Nanobody variants against a helix-turn-helix domain protein

The target was a helix-turn-helix domain protein, or possibly one domain of it, with this sequence: MTKKLAENLTKLRKEKGLKQTDMALFLKINNRQYQRYESGDSEPKLDTLIALADYFDVSLDYLVGRTDEK

The binder was a 124-residue nanobody (VHH), starting from: AVQLQASGGGFVQPGGSLRLSCAASGFPIGLLIVGWFRQAPGKEREFVSYIRSSRDPTYYEDSVKGRFTISRDNSKNTVYLQMNSLRAEDTATYYCAARRLGRDLRSESDVDYWGQGTQVTVSS

Backbone model:
Amino acid sequence: MTKKLAENLTKLRKEKGLKQTDMALFLKINNRQYQRYESGDSEPKLDTLIALADYFDVSLDYLVGRTDEK
Amino acid sequence: AVQLQASGGGFVQPGGSLRLSCAASGFPIGLLIVGWFRQAPGKEREFVSYIRSSRDPTYYEDSVKGRFTISRDNSKNTVYLQMNSLRAEDTATYYCAARRLGRDLRSESDVDYWGQGTQVTVSS
Repeated sequence: MTKKLAENLTKLRKEKGLKQTDMALFLKINNRQYQRYESGDSEPKLDTLIALADYFDVSLDYLVGRTDEK
Repeated sequence: AVQLQASGGGFVQPGGSLRLSCAASGFPIGLLIVGWFRQAPGKEREFVSYIRSSRDPTYYEDSVKGRFTISRDNSKNTVYLQMNSLRAEDTATYYCAARRLGRDLRSESDVDYWGQGTQVTVSS
């Protein structure tokens, strides 16, 4: 689950042409914490997952890897 | 702090066109849901349109569908509202509004940041 989340965050961010620093700014967290989400070293809390799903306009199930369908 | 500057209002004849601009500072506009509300004299402020930050889906109040188009230019950190086929009932103060977290920008409770109003007057 954390690995799929990290992969999906990376894919979605790159599809939008965004830097990791843009995502950190959006979430109001430091750059290292965001980098840990994309490396799989840390798992976002529920509120952060919802913010990410809302931003990318995808379901939580897609974001965390429970489905391949957005 | 996020600041929104609305501009482009003015006087126009019925059937005419105007383009409103909402320029953001202090935050990339591509990371926000941005939209427009309007307030006619003696009326409550009402939703007009918004554009989401990802994939840029656009949403419109029924009475403006097909006439108004919202768009975003991230290189200028600006959102536009192209208003065509203007009618007297479109006369109002138009307010740019933005939201960081969420999916919708349809009520005043959804708004994190308000811009100053810009007046649009359509002569009858």

The site on the target comprised helix residues K16, D22, L25, F26, L27, A51, A53, D54 and Y55, and loop residues L18, K28, D57 and V58, a mix of hydrophobic and charged side chains. Numbering runs sequentially along each chain, without an antibody scheme. All structures and binding outcomes here were computed predictions, not measurements.

Each step made one or two replacements in the current lead, meaning the best design so far, and was judged against it. Replacements always refer to the binder.

Step 1. In the P57R/R100V variant, the binder's predicted hold on the target was far weaker. P57 in CDR2 had only grazed target D57, while R100 in CDR3 had lain against target F26 and K28 and hydrogen-bonded to the F26 backbone. The variant could not be placed reliably, and the two replacements' effects could not be separated.

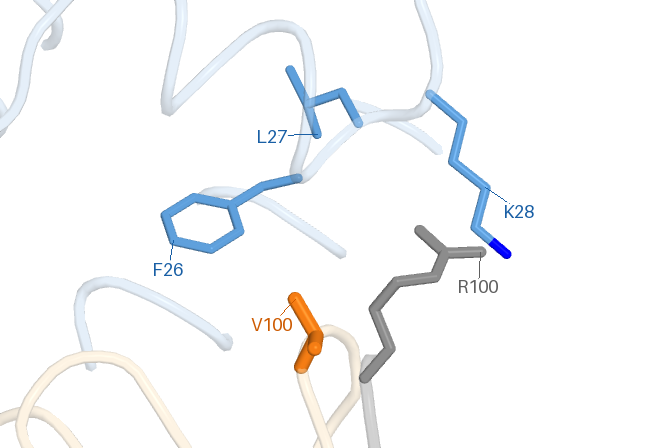
R100V beside target F26, L27 and K28, with the old side chain in gray, the new one in orange and target residues in blue. Throughout, dashed lines are the polar contacts of just the one model drawn; only those that persist from model to model count as bonds in the text.

Step 2. The F27I/P57A variant's engagement with the target was predicted to fade. F27 in CDR1 had rested on target L25, and binder P57 was peripheral. Isoleucine may have covered that leucine less well, or losing proline may have loosened CDR2, but there was no dependable pose to tell which.

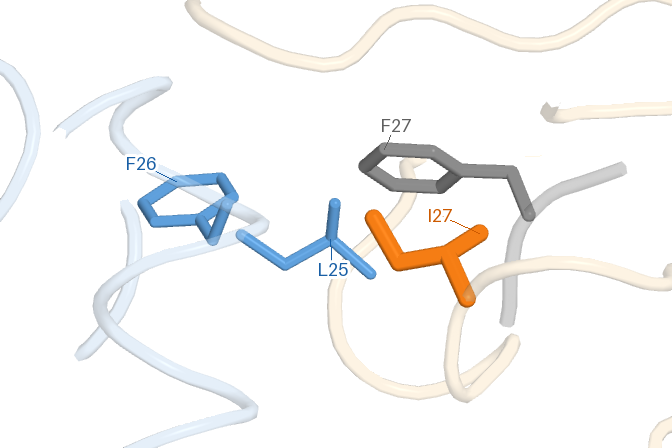
F27I with target L25 and F26.

Step 3. As long as R100W/G102D was included, the binder was expected to fall far below the current lead. Tryptophan put a rigid ring in place of the arginine that bonded to target F26, and aspartate added negative charge to CDR3 near target D54. Either could have hurt, though the variant's placement was uncertain.

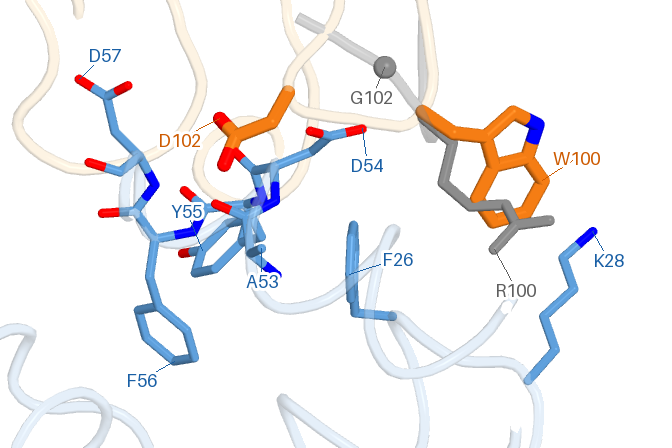
R100W/G102D laid onto the earlier design's pose, near target F26, K28 and D54.

Step 4. In the D56Y variant, the modelled hold on the target was weaker. D56 in CDR2 had made only glancing contact with target K16, and no trustworthy pose emerged with the larger, uncharged tyrosine. So marginal a contact did not explain the loss.

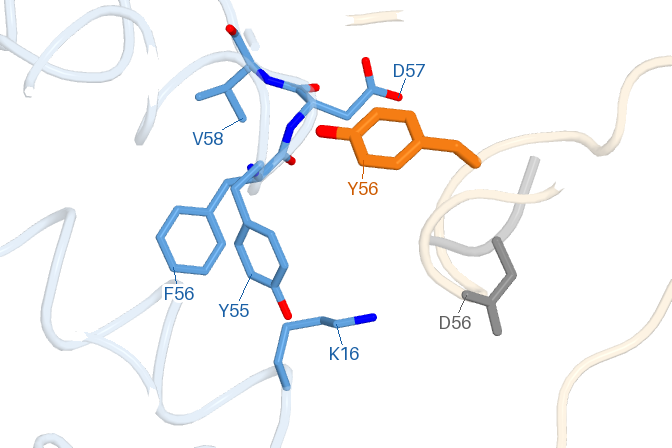
D56Y laid onto the earlier design's pose, near target K16, Y55, F56 and D57.

Step 5. The G102R variant's predicted engagement fell sharply. Binder G102 had just brushed target D54, so an arginine might have looked complementary, yet the complex could not be modelled with confidence. Both charges had now appeared here in poor variants, hinting that CDR3 needed glycine's small size or backbone freedom.

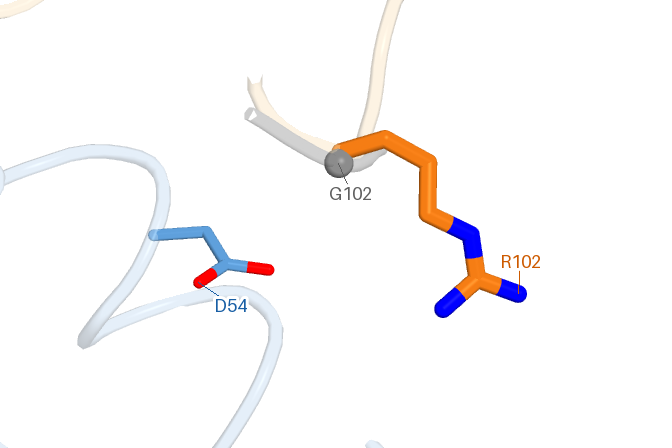
G102R next to target D54.

Step 6. With Y113I included, the binder was expected to track the current lead closely. Y113 in CDR3 had skimmed target K28, and isoleucine made no consistent target contact. The ring apparently contributed little, and the replacement was not kept.

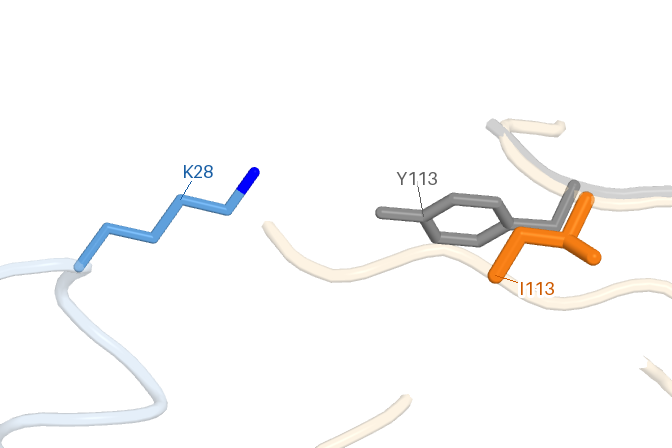
Y113I with target K28.

Step 7. In the L31Y variant, the computed hold was far weaker. L31 in CDR1 had nestled among target L18, D22, F26 and Y55. Tyrosine gave no reliable pose, and its ring and hydroxyl were probably too bulky or polar for this mostly hydrophobic pocket.

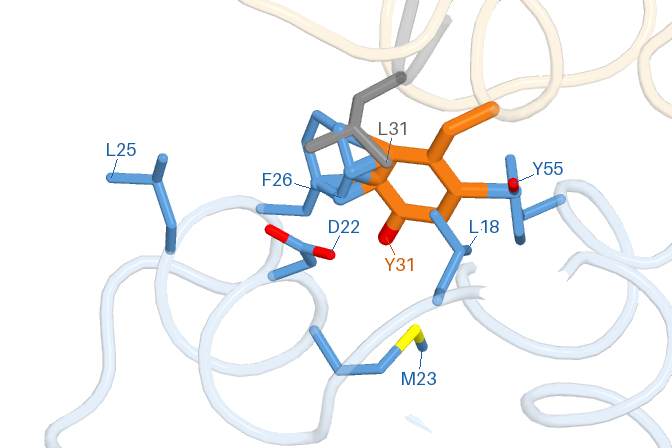
L31Y among target L18, D22, F26 and Y55.

Step 8. The P57K variant's engagement was predicted to intensify, and it became the current lead. Where proline had hardly reached target D57, lysine lay against it and formed a salt bridge. A long, positive side chain plausibly suited this acidic spot. Arginine might have done likewise in step 1, but R100V had confounded that test.

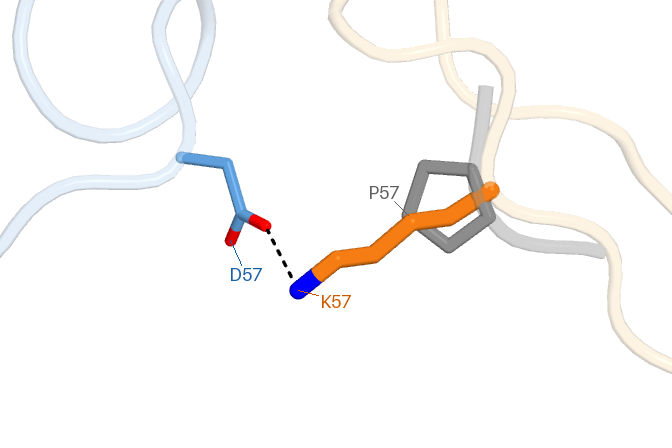
P57K beside target D57.

Step 9. With R55G included, the binder was expected to outbind the current lead, and the replacement was carried forward with P57K. R55 in CDR2 had sat close to target K70, another positive residue, whereas glycine merely brushed target K16. Relief of that repulsion seemed the likeliest benefit, even though binder S54 stopped leaning on target F56.

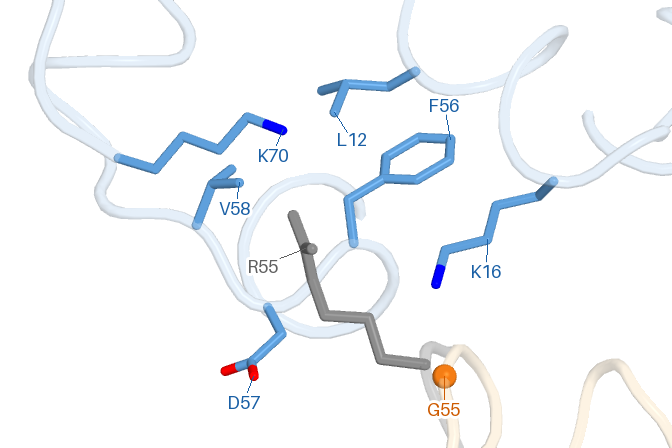
R55G with target K16, F56 and K70.

Step 10. In the R103F variant, the predicted hold was much weaker. In the current lead, R103 of CDR3 lay against target D54, formed salt bridges with target D54 and D57, and hydrogen-bonded to the target backbone at A53 and V58. The variant had no credible pose, presumably because phenylalanine offered neither the charge nor the hydrogen-bond donors.

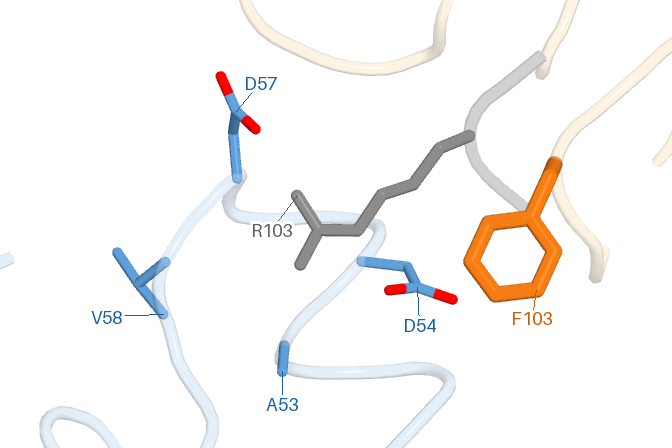
R103F with target A53, D54, D57 and V58.

Step 11. The L31F/R100K variant's modelled engagement dropped steeply. Binder L31 had fitted against target D22, F26 and Y55, and binder R100 had bonded to the F26 backbone. Both replacements preserved broad chemical character, but phenylalanine is bulkier and lysine lacks arginine's flat, hydrogen-bonding head. The pose was uncertain, and neither could be blamed individually.

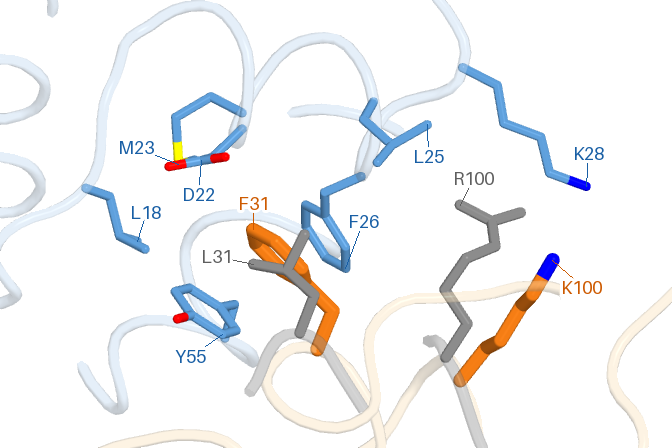
L31F/R100K with target D22, F26, K28 and Y55.

Step 12. As long as L101S was included, the binder was expected to trail the current lead badly. L101 in CDR3 had pressed against target F26, while serine only skimmed target F26 and A51. Binder G30 also lost its backbone hydrogen bond to target Y55, binder L31 came off F26, and binder R100 moved its hydrogen bond from the F26 backbone to that of target L25. The leucine's hydrophobic bulk seemed to help seat both CDR1 and CDR3.

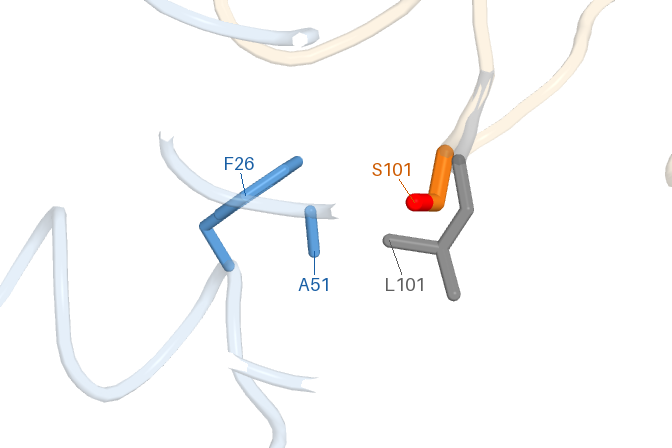
L101S near target F26 and A51.

Step 13. In the L31I variant, the computed hold was far weaker. Leucine had contacted target D22, F26 and Y55, but its isomer yielded no convincing complex. Isoleucine is similarly sized and hydrophobic but branches closer to the backbone, which pointed to shape as the problem.

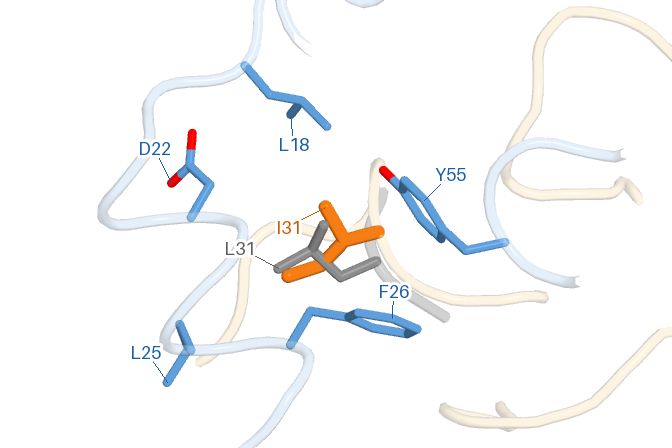
L31I among target D22, F26 and Y55.

Step 14. The L31I/Y113D variant's engagement was predicted to fade severely. Aspartate in CDR3 might have attracted target K28, which the tyrosine had grazed, but no reliable pose was available to check. L31I alone had already produced a large loss, so this said little about Y113D beyond its failure to compensate.

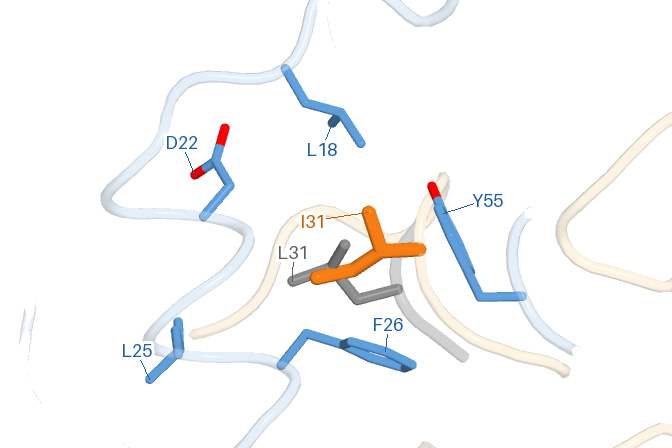
L31I with target L18, D22, L25, F26 and Y55.

Step 15. With G30I/Y113A included, the binder was expected to outbind the current lead by a wide margin, and both replacements were kept. In CDR1, I30 retained glycine's backbone hydrogen bond to target Y55 and added hydrophobic contact with target L18. Binder A113 had no lasting target contact, and binder S54 lost its contact with target Y55, including a hydrogen bond to that backbone. Covering L18 was a plausible source of the gain, given the neutral result at position 113 in step 6, but neither replacement was tested alone.

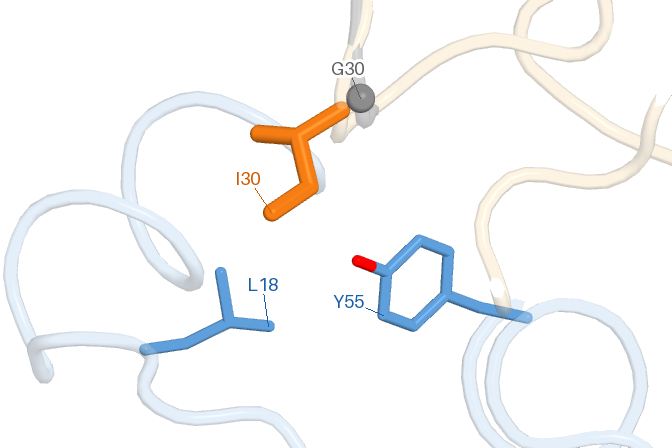
G30I beside target L18 and Y55.

Step 16. In the F27E/R103K variant, the predicted hold was far weaker. Glutamate gave up the phenylalanine's contact with target L25. Lysine still touched target D54 but, despite its charge, reproduced neither arginine's salt bridges to target D54 and D57 nor its hydrogen bonds to the target backbone. Hydrophobic and polar contacts went together, so their shares of the loss were unknown.

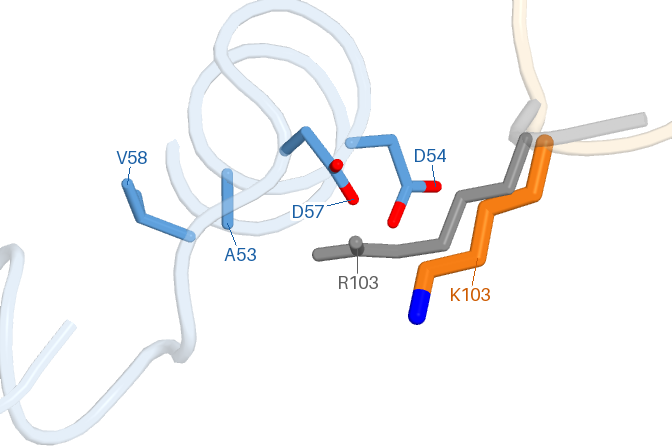
R103K with target A53, D54, D57 and V58.

Step 17. The L31I variant's modelled engagement, now with I30 next door in CDR1, again fell sharply. Leucine had reached target D22, L25, F26 and Y55, whereas isoleucine kept only L25 and F26. This supported the idea that the earlier branch point left part of the pocket unfilled.

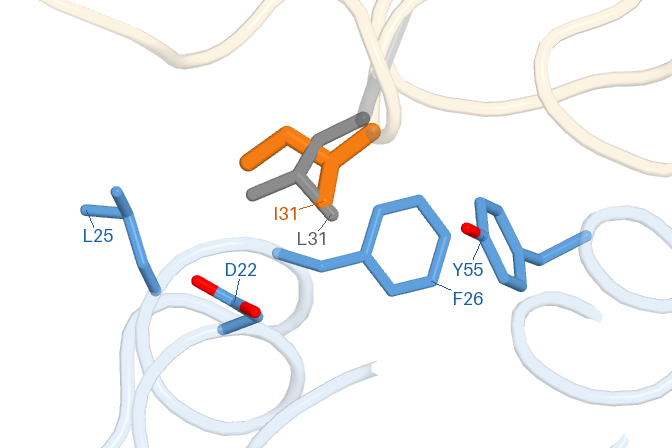
L31I with target D22, L25, F26 and Y55.

Step 18. With R100V as the only replacement, the binder was expected to underperform the current lead greatly. Valine still touched target F26 but lost the hydrogen bond to its backbone and the contact with target K28. Binder R103 also lost its bonds to the target backbone at A53 and V58. Arginine's contacts apparently outweighed any repulsion from K28, and this replacement could have been enough to explain step 1.

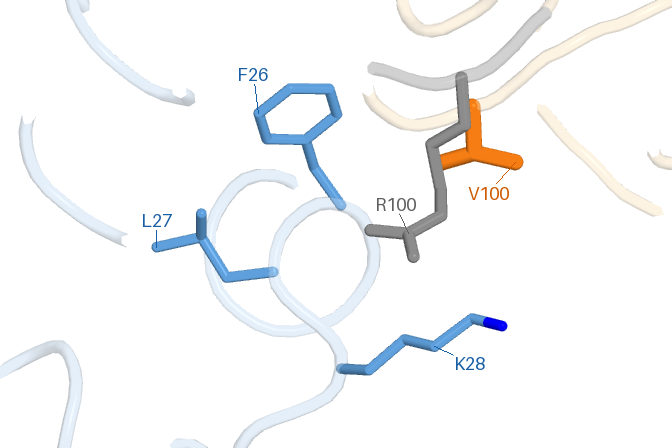
R100V near target F26, L27 and K28.

Step 19. In the L31Y variant of the current lead, the computed hold was far weaker. Tyrosine lay against target D22, L25 and F26 and even hydrogen-bonded to D22, but lost leucine's contact with target Y55. Binder I30 also lost its contact with target L18 and its backbone bond to Y55. The larger ring seemingly displaced its neighbor, costing more than the new bond returned.

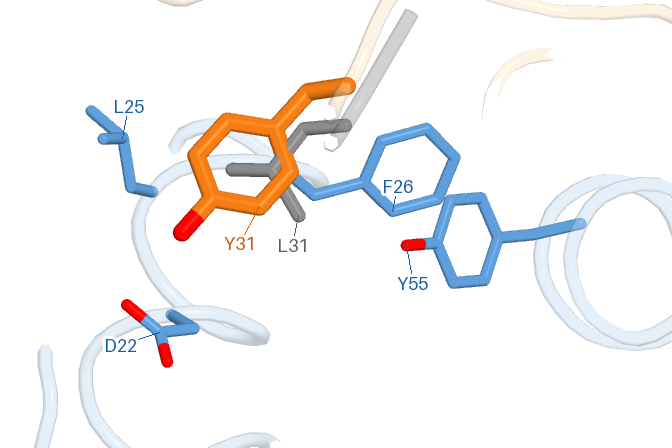
L31Y with target D22, L25, F26 and Y55.

The best design overall came from step 15 and carried G30I/R55G/P57K/Y113A. It was predicted to bind far better than the start, with a confidently modelled interface. Its sequence was: AVQLQASGGGFVQPGGSLRLSCAASGFPIILLIVGWFRQAPGKEREFVSYIRSSGDKTYYEDSVKGRFTISRDNSKNTVYLQMNSLRAEDTATYYCAARRLGRDLRSESDVDAWGQGTQVTVSS

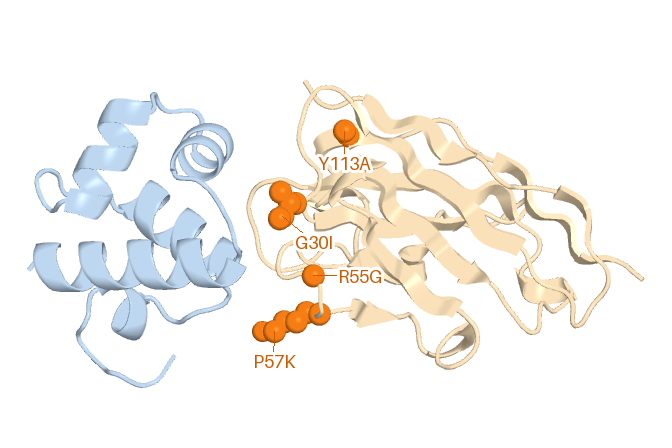
The whole final complex, with the target in pale blue, the binder in pale orange and side chains that differ from the start as orange spheres.

On the hydrophobic part of this target, the predictions favored closely fitted nonpolar side chains. Binder position 31 needed leucine against target D22, L25, F26 and Y55, and binder L101 covered F26 from CDR3. The best design also had F27 and P28 against target L25, and I30 reaching target L18 while its backbone bonded to target Y55.

At the acidic patch of target D54 and D57, they favored long, positive side chains: binder R52, K57 and R103, with the arginines also bonding to the target backbone. Binder R100 was worth keeping too, probably for its bond to the backbone of target F26. Binder position 113 appeared dispensable.

The predictions argued against aromatic or beta-branched residues at binder position 31, a small polar residue at 101, charged side chains in place of G102, and giving up arginine at 100 or 103. They also disfavored a positive charge that faced a target lysine without making useful contacts, as binder R55 did near target K70.